# Side-chain swaps in a minibinder for an Onchocercidae intraflagellar transport protein

The starting design is a 64-residue minibinder that lays two helices against a helical patch of its target, an intraflagellar transport protein from Onchocercidae.

Target sequence: MLVETIRIADEITRNTDNDGKNNYKVQARLALMNKDFREFERIYLEQNALDEVIEMYQQIGKWEEAFELAHAQNYPDLETVKSRYYHYLYDTGQDGKAAQISERDGDLLVAIELYLKAGLAIQAARILLQNPKFLLKGDLVQNVATALIRSDLFEK

Starting design: MSRKEKKRLKMLEIAEDFLLQQIEFLEEEIEEAGDDDDLDEKIENLKKAKKMVKETRKKIKKLQ

This is the structural model for those sequences.
């Protein structure tokens, strides 16, 4: 992470024009070297450089931060950022968080299956109750009910 | 009652509530449906849900 952070900071500095009077890119580089990612974000957002902030978060593996920033700022390429975050969650076995992404996208059947895989049967049941058309899917309802009956997991 | 038993009871009560809501929904759907399409499936699902409620209530009683 530190080596990657320094490499990213150097790459950003080389690829930008020198603006002699406003050294925001130098200040942002210093923030990255100090691992002050919030200060880097602040500096670049003031310059409307959202692409660079999102790329920085993705490069250092802060996938959730990249997604949440992109979502909050209505980033034009939000779907690509979301897809990368989703794949990270899937690859690392974070099924509950992946289910939340699927739910926000409206992929409710996928969300239910991921919630069940994560042991979060209460969340799967909530979705079914909020969408009565799914209560006709007898096998799905039986899977969720069975998970609730057999579960001794914490509510998370 | 132990902490594990309290958690188990809570989960069973959530399952009971979930199944009762499914039963209510299916009973409304069956009442509105004709003699066609999915009626037999809805009736079978209703029977299964009622059976599961019975089993859930039995488990709840054992913990109380």
């Amino acid at each position: 992470m530190l080596v990657e952070t320094i490499r990213i900071a150097d790459e950003i500095t080389r690829n930008t024009d020198n603006d002699g009077k406003n050294n925001y890119k130098v200040q942002a580089r210093l923030a990255l070297m100090n691992k002050d990612f919030r200060e880097f974000e602040r500096i670049y957002l003031e310059q409307n450089a959202l692409d660079e902030v999102i790329e920085m978060y993705q490069q250092i593996g802060k996938w959730e931060e990249a997604f949440e920033l992109a979502h909050a700022q209505n980033y034009p390429d939000l779907e690509t950022v979301k897809s990368r975050y989703y794949h990270y969650l899937y690859d690392t076995g974070q099924d509950g968080k992946a289910a939340q992404i699927s739910e926000r996208d409206g992929d409710l059947l996928v969300a239910i299956e991921l919630y069940l895989k994560a042991g979060l049967a209460i969340q799967a049941a909530r979705i079914l109750l909020q969408n009565p058309k799914f209560l006709l899917k007898g096998d799905l309802v039986q899977n969720v009910a069975t998970a609730l009956i057999r579960s001794d997991l914490f509510e998370k | 009652m132990s902490r594990k038993e309290k958690k188990r009871l809570k989960m069973l009560e959530i399952a009971e509530d979930f199944l009762l809501q499914q039963i209510e929904f299916l009973e409304e759907e069956i009442e509105e449906a004709g003699d066609d399409d999915d009626l037999d499936e809805k009736i079978e699902n209703l029977k299964k849900a009622k059976k599961m409620v019975k089993e859930t209530r039995k488990k709840i009683k054992k913990l109380q």

All structures and binding effects described here come from computation, and none has been measured in a laboratory.

The binder's first helix supplies most of the interface, with Phe18 nestled among the target's nonpolar side chains. The second helix adds contacts with target Gln142, Ala145 and Ile149. Throughout, residues numbered above 100 are the target's and the rest are the binder's. Each candidate is compared with the working design, the best so far, which changes only when a candidate beats it.

## Leu12Asp/Gln22His

Leu12 rests on target Ile149, and Gln22 on Val141. Against the target, this variant is predicted to be a worse binder than the working design. His22 keeps the Val141 contact, but Asp12 only grazes Ile149. A short, charged side chain is probably a poor cover for isoleucine.

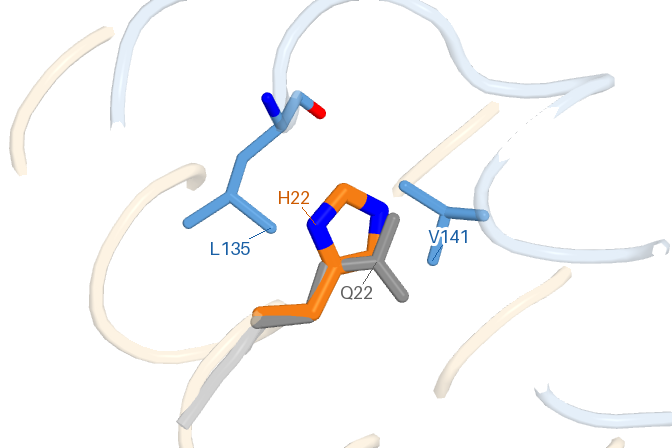
Gln22His near target Leu135 and Val141, with the old side chain gray, the new one orange and target residues blue. The close-ups each come from a single predicted structure, whose polar contacts are dashed; the text goes by what most predictions agree on, which may be fewer bonds.

## Arg8Leu/Ala15Val

Arg8 hydrogen-bonds to the backbone of target Ile149, while Ala15 sits against Leu148 and Ile149. The short version: much worse predicted binding. No reliable bound arrangement emerges. Leucine's side chain cannot hydrogen-bond, and branched valine may crowd the space alanine fills.

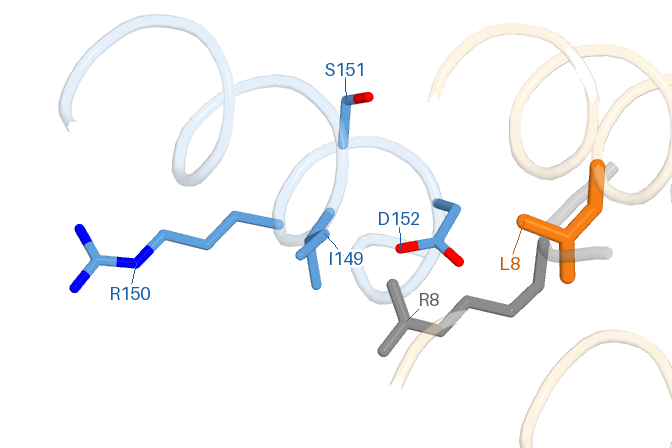
Arg8Leu beside target Ile149, Arg150, Ser151 and Asp152.

## Glu29Arg/Asn45Asp

Glu29 leans on target Leu136, and Asn45 brushes Leu136 and Gly138. Judged against the working design, the pair confers essentially no change in predicted binding. Arg29 has no lasting contact, Asp45 stays marginal, and Phe18 loses touch with Ala125. These contacts seem to matter little.

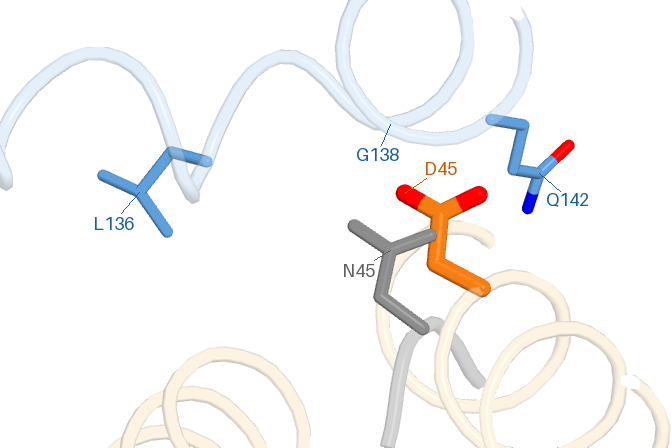
Asn45Asp near target Leu136, Gly138 and Gln142.

## Met11Phe/Ala15Val/Phe25Asp

Met11 touches target Ile122 and Leu148, Ala15 touches Leu148 and Ile149, and Phe25 covers Pro132, Leu135 and Leu136. This variant is a far worse predicted binder than the working design, and its placement is uncertain. Added bulk near Leu148 or a charge facing the other leucines could be responsible.

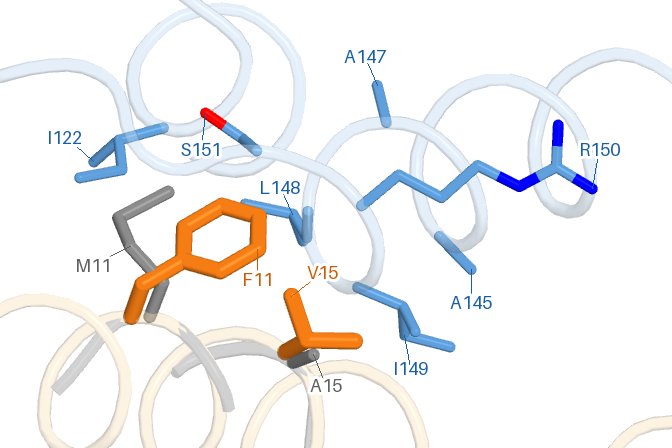
Met11Phe and Ala15Val laid onto the earlier design's pose, near target Ile122, Leu148 and Ile149.

## Gln22Lys/Ala49Gln/Met52His

Gln22 contacts target Val141, Ala49 skims Gln142, and Met52 lies over Gln142 and Ala145. In short, binding is expected to be worse. Without a dependable model of the complex, the cause stays open, though losing methionine's flexible nonpolar surface may contribute.

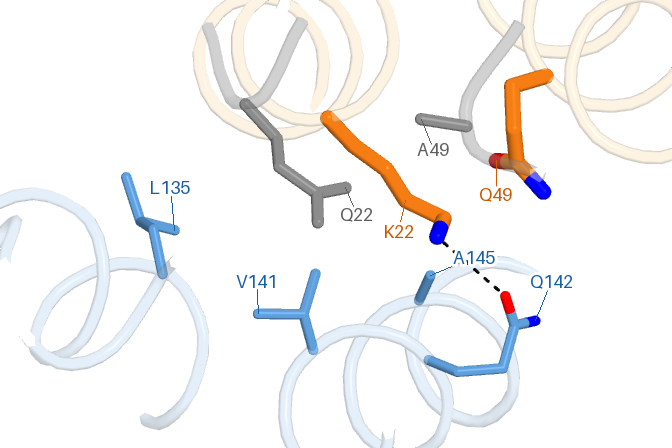
Gln22Lys and Ala49Gln near target Val141, Gln142 and Ala145.

## Arg8Met/Ile14Asn

Arg8 bonds to the backbone of target Ile149, and Ile14 meets Ile122 and Leu148. Relative to the working design, these swaps confer diminished predicted binding. The binder finds no clear position. Methionine gives up the hydrogen bond, and asparagine brings an amide to a greasy surface, so either might cost something.

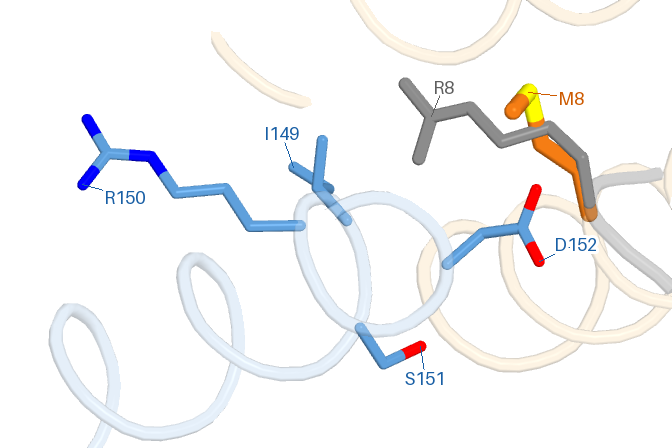
Arg8Met beside target Ile149, Arg150, Ser151 and Asp152.

## Phe25Val/Lys42Val

Phe25 spans target Pro132, Leu135 and Leu136, and Lys42 just reaches Leu136. The variant is predicted to be about as good a binder as the working design. Val25 keeps both leucines but misses Pro132, while Val42 makes no steady contact. A small nonpolar group apparently suffices at position 25.

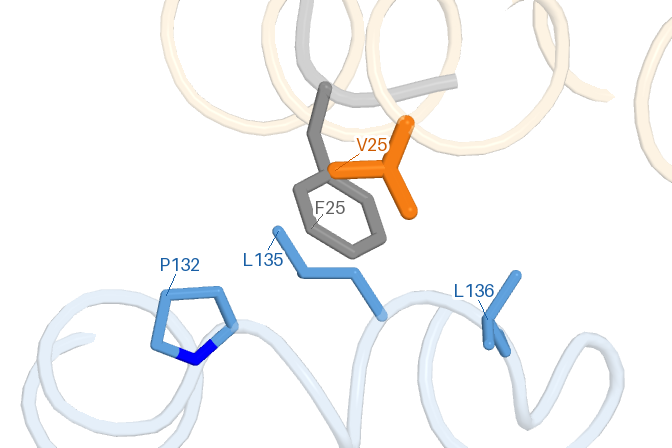
Phe25Val against target Pro132, Leu135 and Leu136.

## Phe18His/Leu19Gln/Lys42Arg

Phe18 sits among target Ala125, Leu128, Leu129, Val141, Val144, Ala145 and Leu148. Leu19 touches Ala145, and Lys42 grazes Leu136. The upshot is much worse computed binding, with no trustworthy pose. Polar groups at 18 and 19 would probably shed water without finding hydrogen-bond partners in this nonpolar patch.

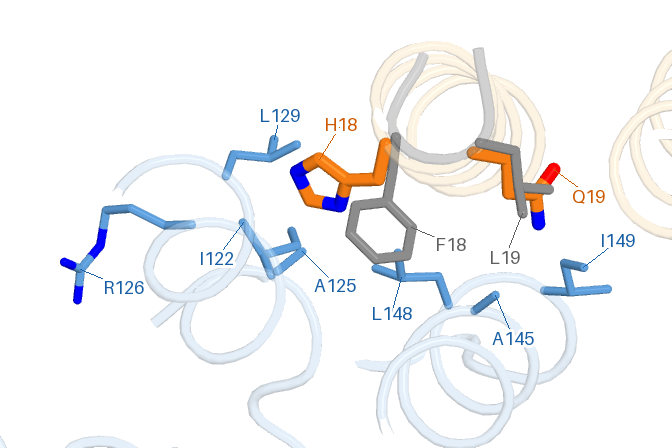
Phe18His and Leu19Gln laid onto the earlier design's pose, near target Ala125, Leu129, Ala145 and Leu148.

## Lys7Arg/Met11Lys

Lys7 has no stable target contact, and Met11 rests on Ile122 and Leu148. Judged against the working design, the pair confers greatly improved predicted binding, and both swaps are carried forward.

Arg7 still has no steady partner. Lys11 keeps methionine's packing and adds a hydrogen bond to target Ser151, while Gln22 gains contact with Leu135. Lysine plausibly suits this border, with its carbon chain on nonpolar residues and its tip reaching polar ones, although neither swap is tested alone.

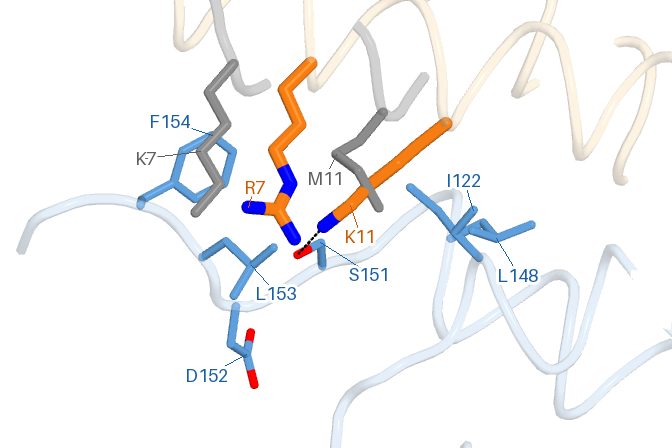
Met11Lys and Lys7Arg near target Ile122, Leu148 and Ser151.

## Leu12Phe/Phe18Tyr/Leu26Phe

Leu12 contacts target Ile149, Phe18 fills the nonpolar pocket, now including Leu135, and Leu26 brushes Leu136. This variant is expected to be a far worse binder than the new working design. Its position cannot be modelled with confidence. All three side chains grow, and tyrosine brings a hydroxyl to the pocket, so crowding or buried polarity may be responsible.

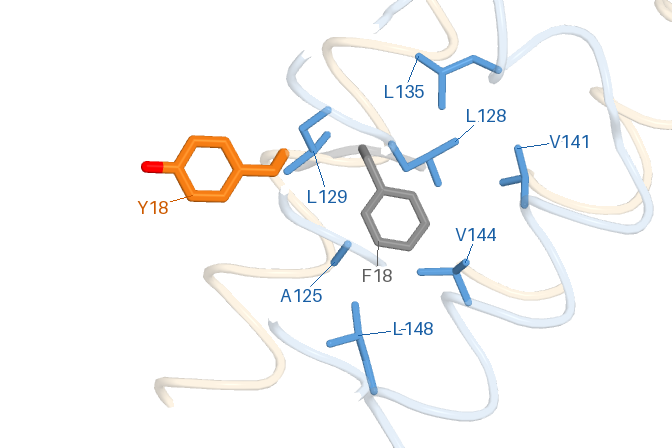
Phe18Tyr among target Ala125, Leu128, Leu129, Val141 and Leu148.

## Arg8Leu/Ala15Leu/Phe25Tyr

Arg8 now hydrogen-bonds to the backbone of both target Leu148 and Ile149. Ala15 touches the same pair, and Phe25 covers Pro132, Leu135 and Leu136. The short version: binding is predicted to be far weaker. No convincing complex forms, which again fits a lack of room at position 15 or a cost for losing Arg8's bonds.

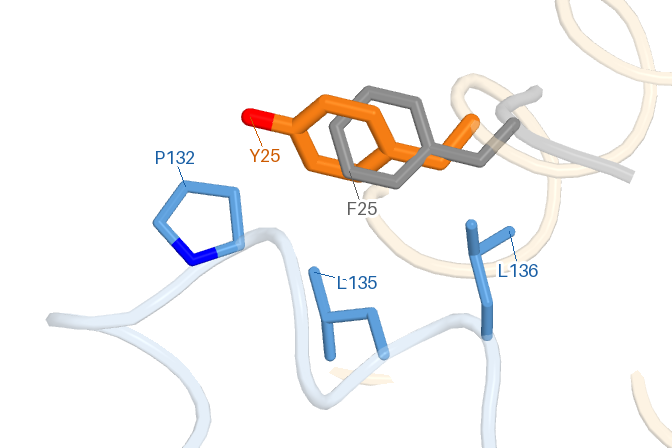
Phe25Tyr near target Pro132, Leu135 and Leu136.

## Arg8Met/Leu26Trp

Arg8 holds the backbone of target Leu148 and Ile149, while Leu26 skims Leu136. Compared with the working design, the swaps confer sharply diminished predicted binding. Met8 touches Ile149 without a hydrogen bond, and Trp26 settles on Gly138. Ile14 loses Ile122 and Gln22 loses Leu135, suggesting that the first helix shifts, perhaps pushed by the large ring.

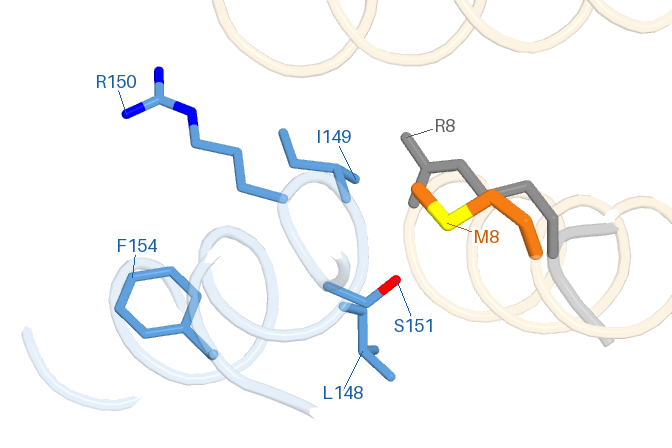
Arg8Met beside target Leu148, Ile149, Ser151 and Phe154.

## Leu26Tyr/Glu55Thr

Leu26 grazes target Leu136, and Glu55 lies on Ile149 while forming a salt bridge with Arg150. The variant is a much worse predicted binder than the working design. Tyr26 scarcely meets Leu135 and Gly138, and Thr55 has no regular contact. Ala15 also loses Ile149, and Gln22 loses a hydrogen bond to the Leu135 backbone. Both the missing charge pair and the ring at 26 are plausible causes.

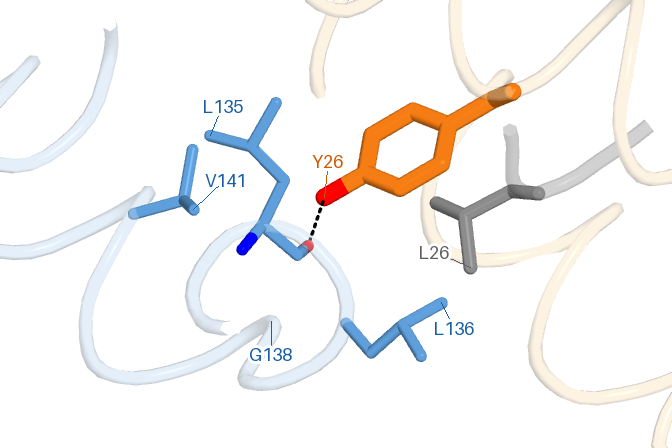
Leu26Tyr near target Leu135, Leu136 and Gly138.

## Arg7Tyr/Lys11Gln

Arg7 lacks a steady partner, while Lys11 touches target Ile122 and Leu148 and bonds to Ser151. In brief, predicted binding is about the same. Gln11 retains the packing without the hydrogen bond. Tyr7 and Lys10 both reach Ile122, and Ile14 loses Leu148. Gains may offset losses, or the Ser151 bond may simply be dispensable.

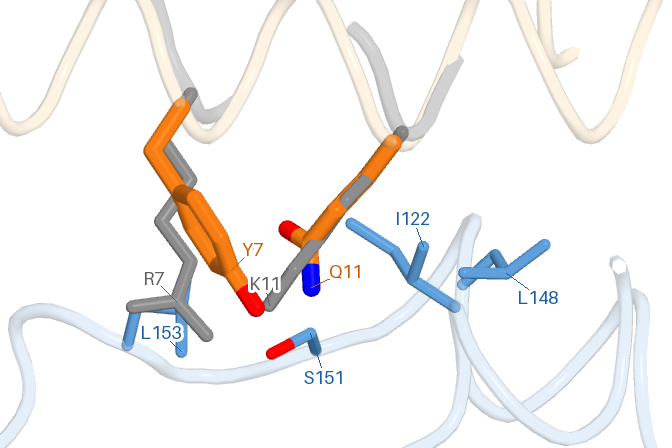
Lys11Gln and Arg7Tyr near target Ile122, Leu148 and Ser151.

## Arg7Leu/Arg8Ile

Arg7 makes no lasting contact, whereas Arg8 bonds to the backbone of target Leu148 and Ile149. Set against the working design, the pair confers reduced predicted binding. Leu7 finds Phe154, but Ile8 only brushes Asp152. The new nonpolar contact seemingly cannot repay the lost hydrogen bonds.

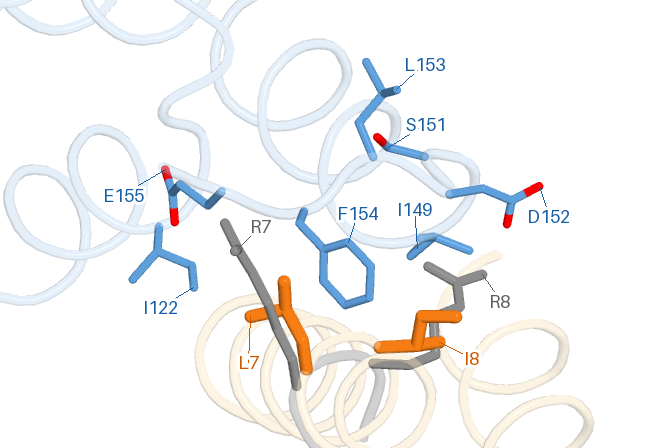
Arg8Ile and Arg7Leu near target Ile149, Asp152 and Phe154.

## Asp17Glu/Phe25Val/Lys48Ile

Asp17 just reaches target Leu129, Phe25 covers Pro132, Leu135 and Leu136, and Lys48 leans on Gln142. This variant is predicted to be a better binder than the working design, and all three swaps are carried forward.

The longer Glu17 rests on Leu129, Val25 touches only Leu136, and Ile48 keeps Gln142. Lys11 loses its Ser151 hydrogen bond. Since Phe25Val appeared in a neutral candidate earlier, the gain may come from positions 17 or 48, but no variant isolates it.

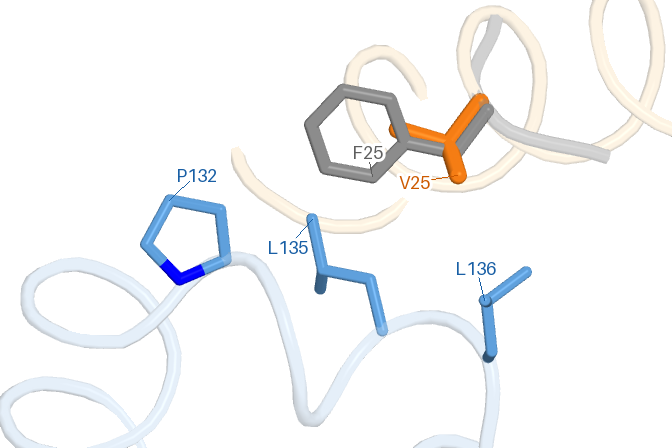
Phe25Val beside target Pro132, Leu135 and Leu136.

## Ala15Phe/Glu17Phe/Thr56Ile

Ala15 sits against target Leu148 and Ile149, Glu17 against Leu129, and Thr56 at the fringe of Ile149. The upshot is far worse modelled binding, with no well-defined pose. Every enlargement of Ala15 so far accompanies a large predicted loss, suggesting a tight fit there.

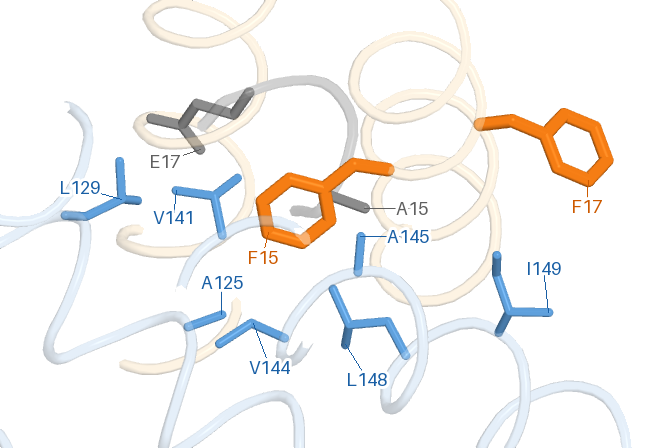
Ala15Phe and Glu17Phe near target Leu129, Leu148 and Ile149.

## Arg8Tyr/Ile14Thr/Phe18Val

In the current working design, Arg8 touches target Asp152 and forms a salt bridge with Glu155. Ile14 meets Ile122 and Leu148, and Phe18 fills its pocket. Together the swaps confer no appreciable change in predicted binding.

Tyr8 hydrogen-bonds to the Ile149 backbone and touches Ser151, Thr14 keeps isoleucine's partners, and Val18 reaches only Ala125 and Leu129. Gln21 gains Leu129, and Met52 moves from Gln142 to Thr146. The new contacts may compensate for the emptier pocket.

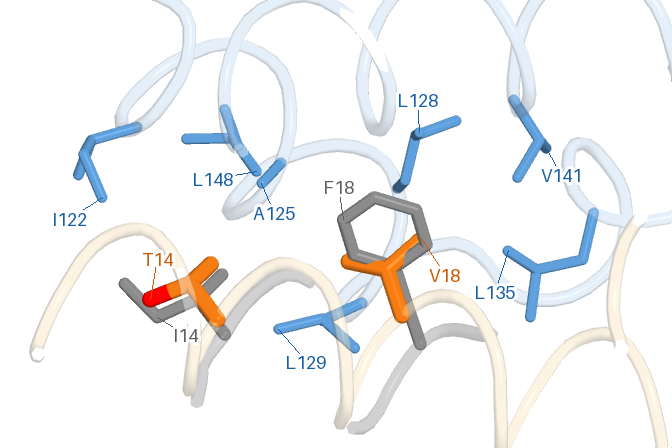
Phe18Val and Ile14Thr near target Ile122, Ala125, Leu129 and Leu148.

## Arg8Tyr/Phe18Val/Asn45Asp

Arg8 engages target Asp152 and Glu155, Phe18 occupies the pocket, and Asn45 now hydrogen-bonds to Gln142. The variant is expected to bind about as well as the working design.

Tyr8 bonds to the Ile149 backbone and lies on Ile149, Ser151 and Phe154. Val18 again meets Ala125 and Leu129, and Asp45 preserves the Gln142 bond. Gln21 gains Leu129, while Met52 loses Gln142 and Lys59 loses a bond to the Ile149 backbone. A smaller nonpolar residue at 18 seems tolerable, at least alongside Tyr8.

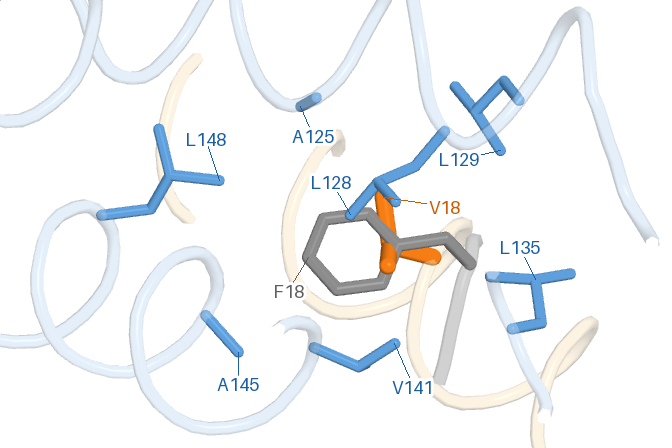
Phe18Val among target Ala125, Leu129, Val141 and Leu148.

## The resulting design and the target's preferences

The best design overall carries Lys7Arg/Met11Lys/Asp17Glu/Phe25Val/Lys48Ile. Its interface is modelled with confidence, and it is predicted to bind far better than the start.

Final design: MSRKEKRRLKKLEIAEEFLLQQIEVLEEEIEEAGDDDDLDEKIENLKIAKKMVKETRKKIKKLQ

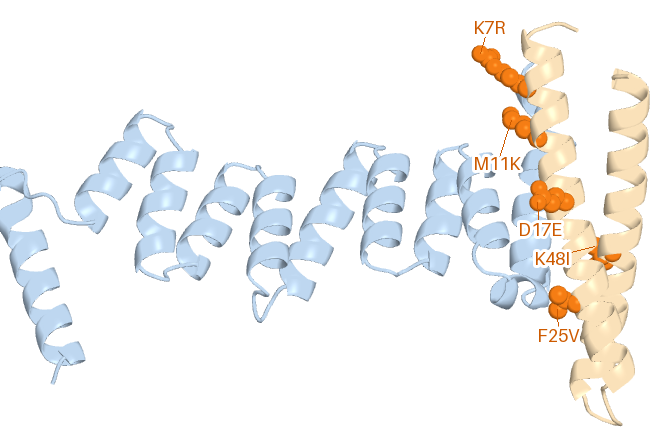
The whole final complex, with the target pale blue, the binder pale orange and side chains that differ from the start as orange spheres.

Because the swaps come in groups, each preference is an inference. The predictions favor a nonpolar center, with Phe18 (or valine alongside Tyr8) in the target's pocket, Leu12 and Leu19 on Ile149 and Ala145, and a small Ala15 against Leu148 and Ile149. Valine is enough at 25, and Glu17 and Ile48 suit the flanks at target Leu129 and Gln142.

Around that center, they favor long side chains with polar tips. Position 8 does best with a hydrogen-bond donor, arginine or tyrosine, and position 11 with lysine or glutamine. In the final model, Arg8 and Lys11 both pair with target Glu155, Glu55 pairs with Arg150, and Gln22 and Lys59 bond to the backbone of Leu135 and Ile149, respectively.

The predictions argue against anything larger than alanine at 15, aromatic rings at 26, polar rings at 18, purely nonpolar side chains at 8, and giving up the Glu55 salt bridge.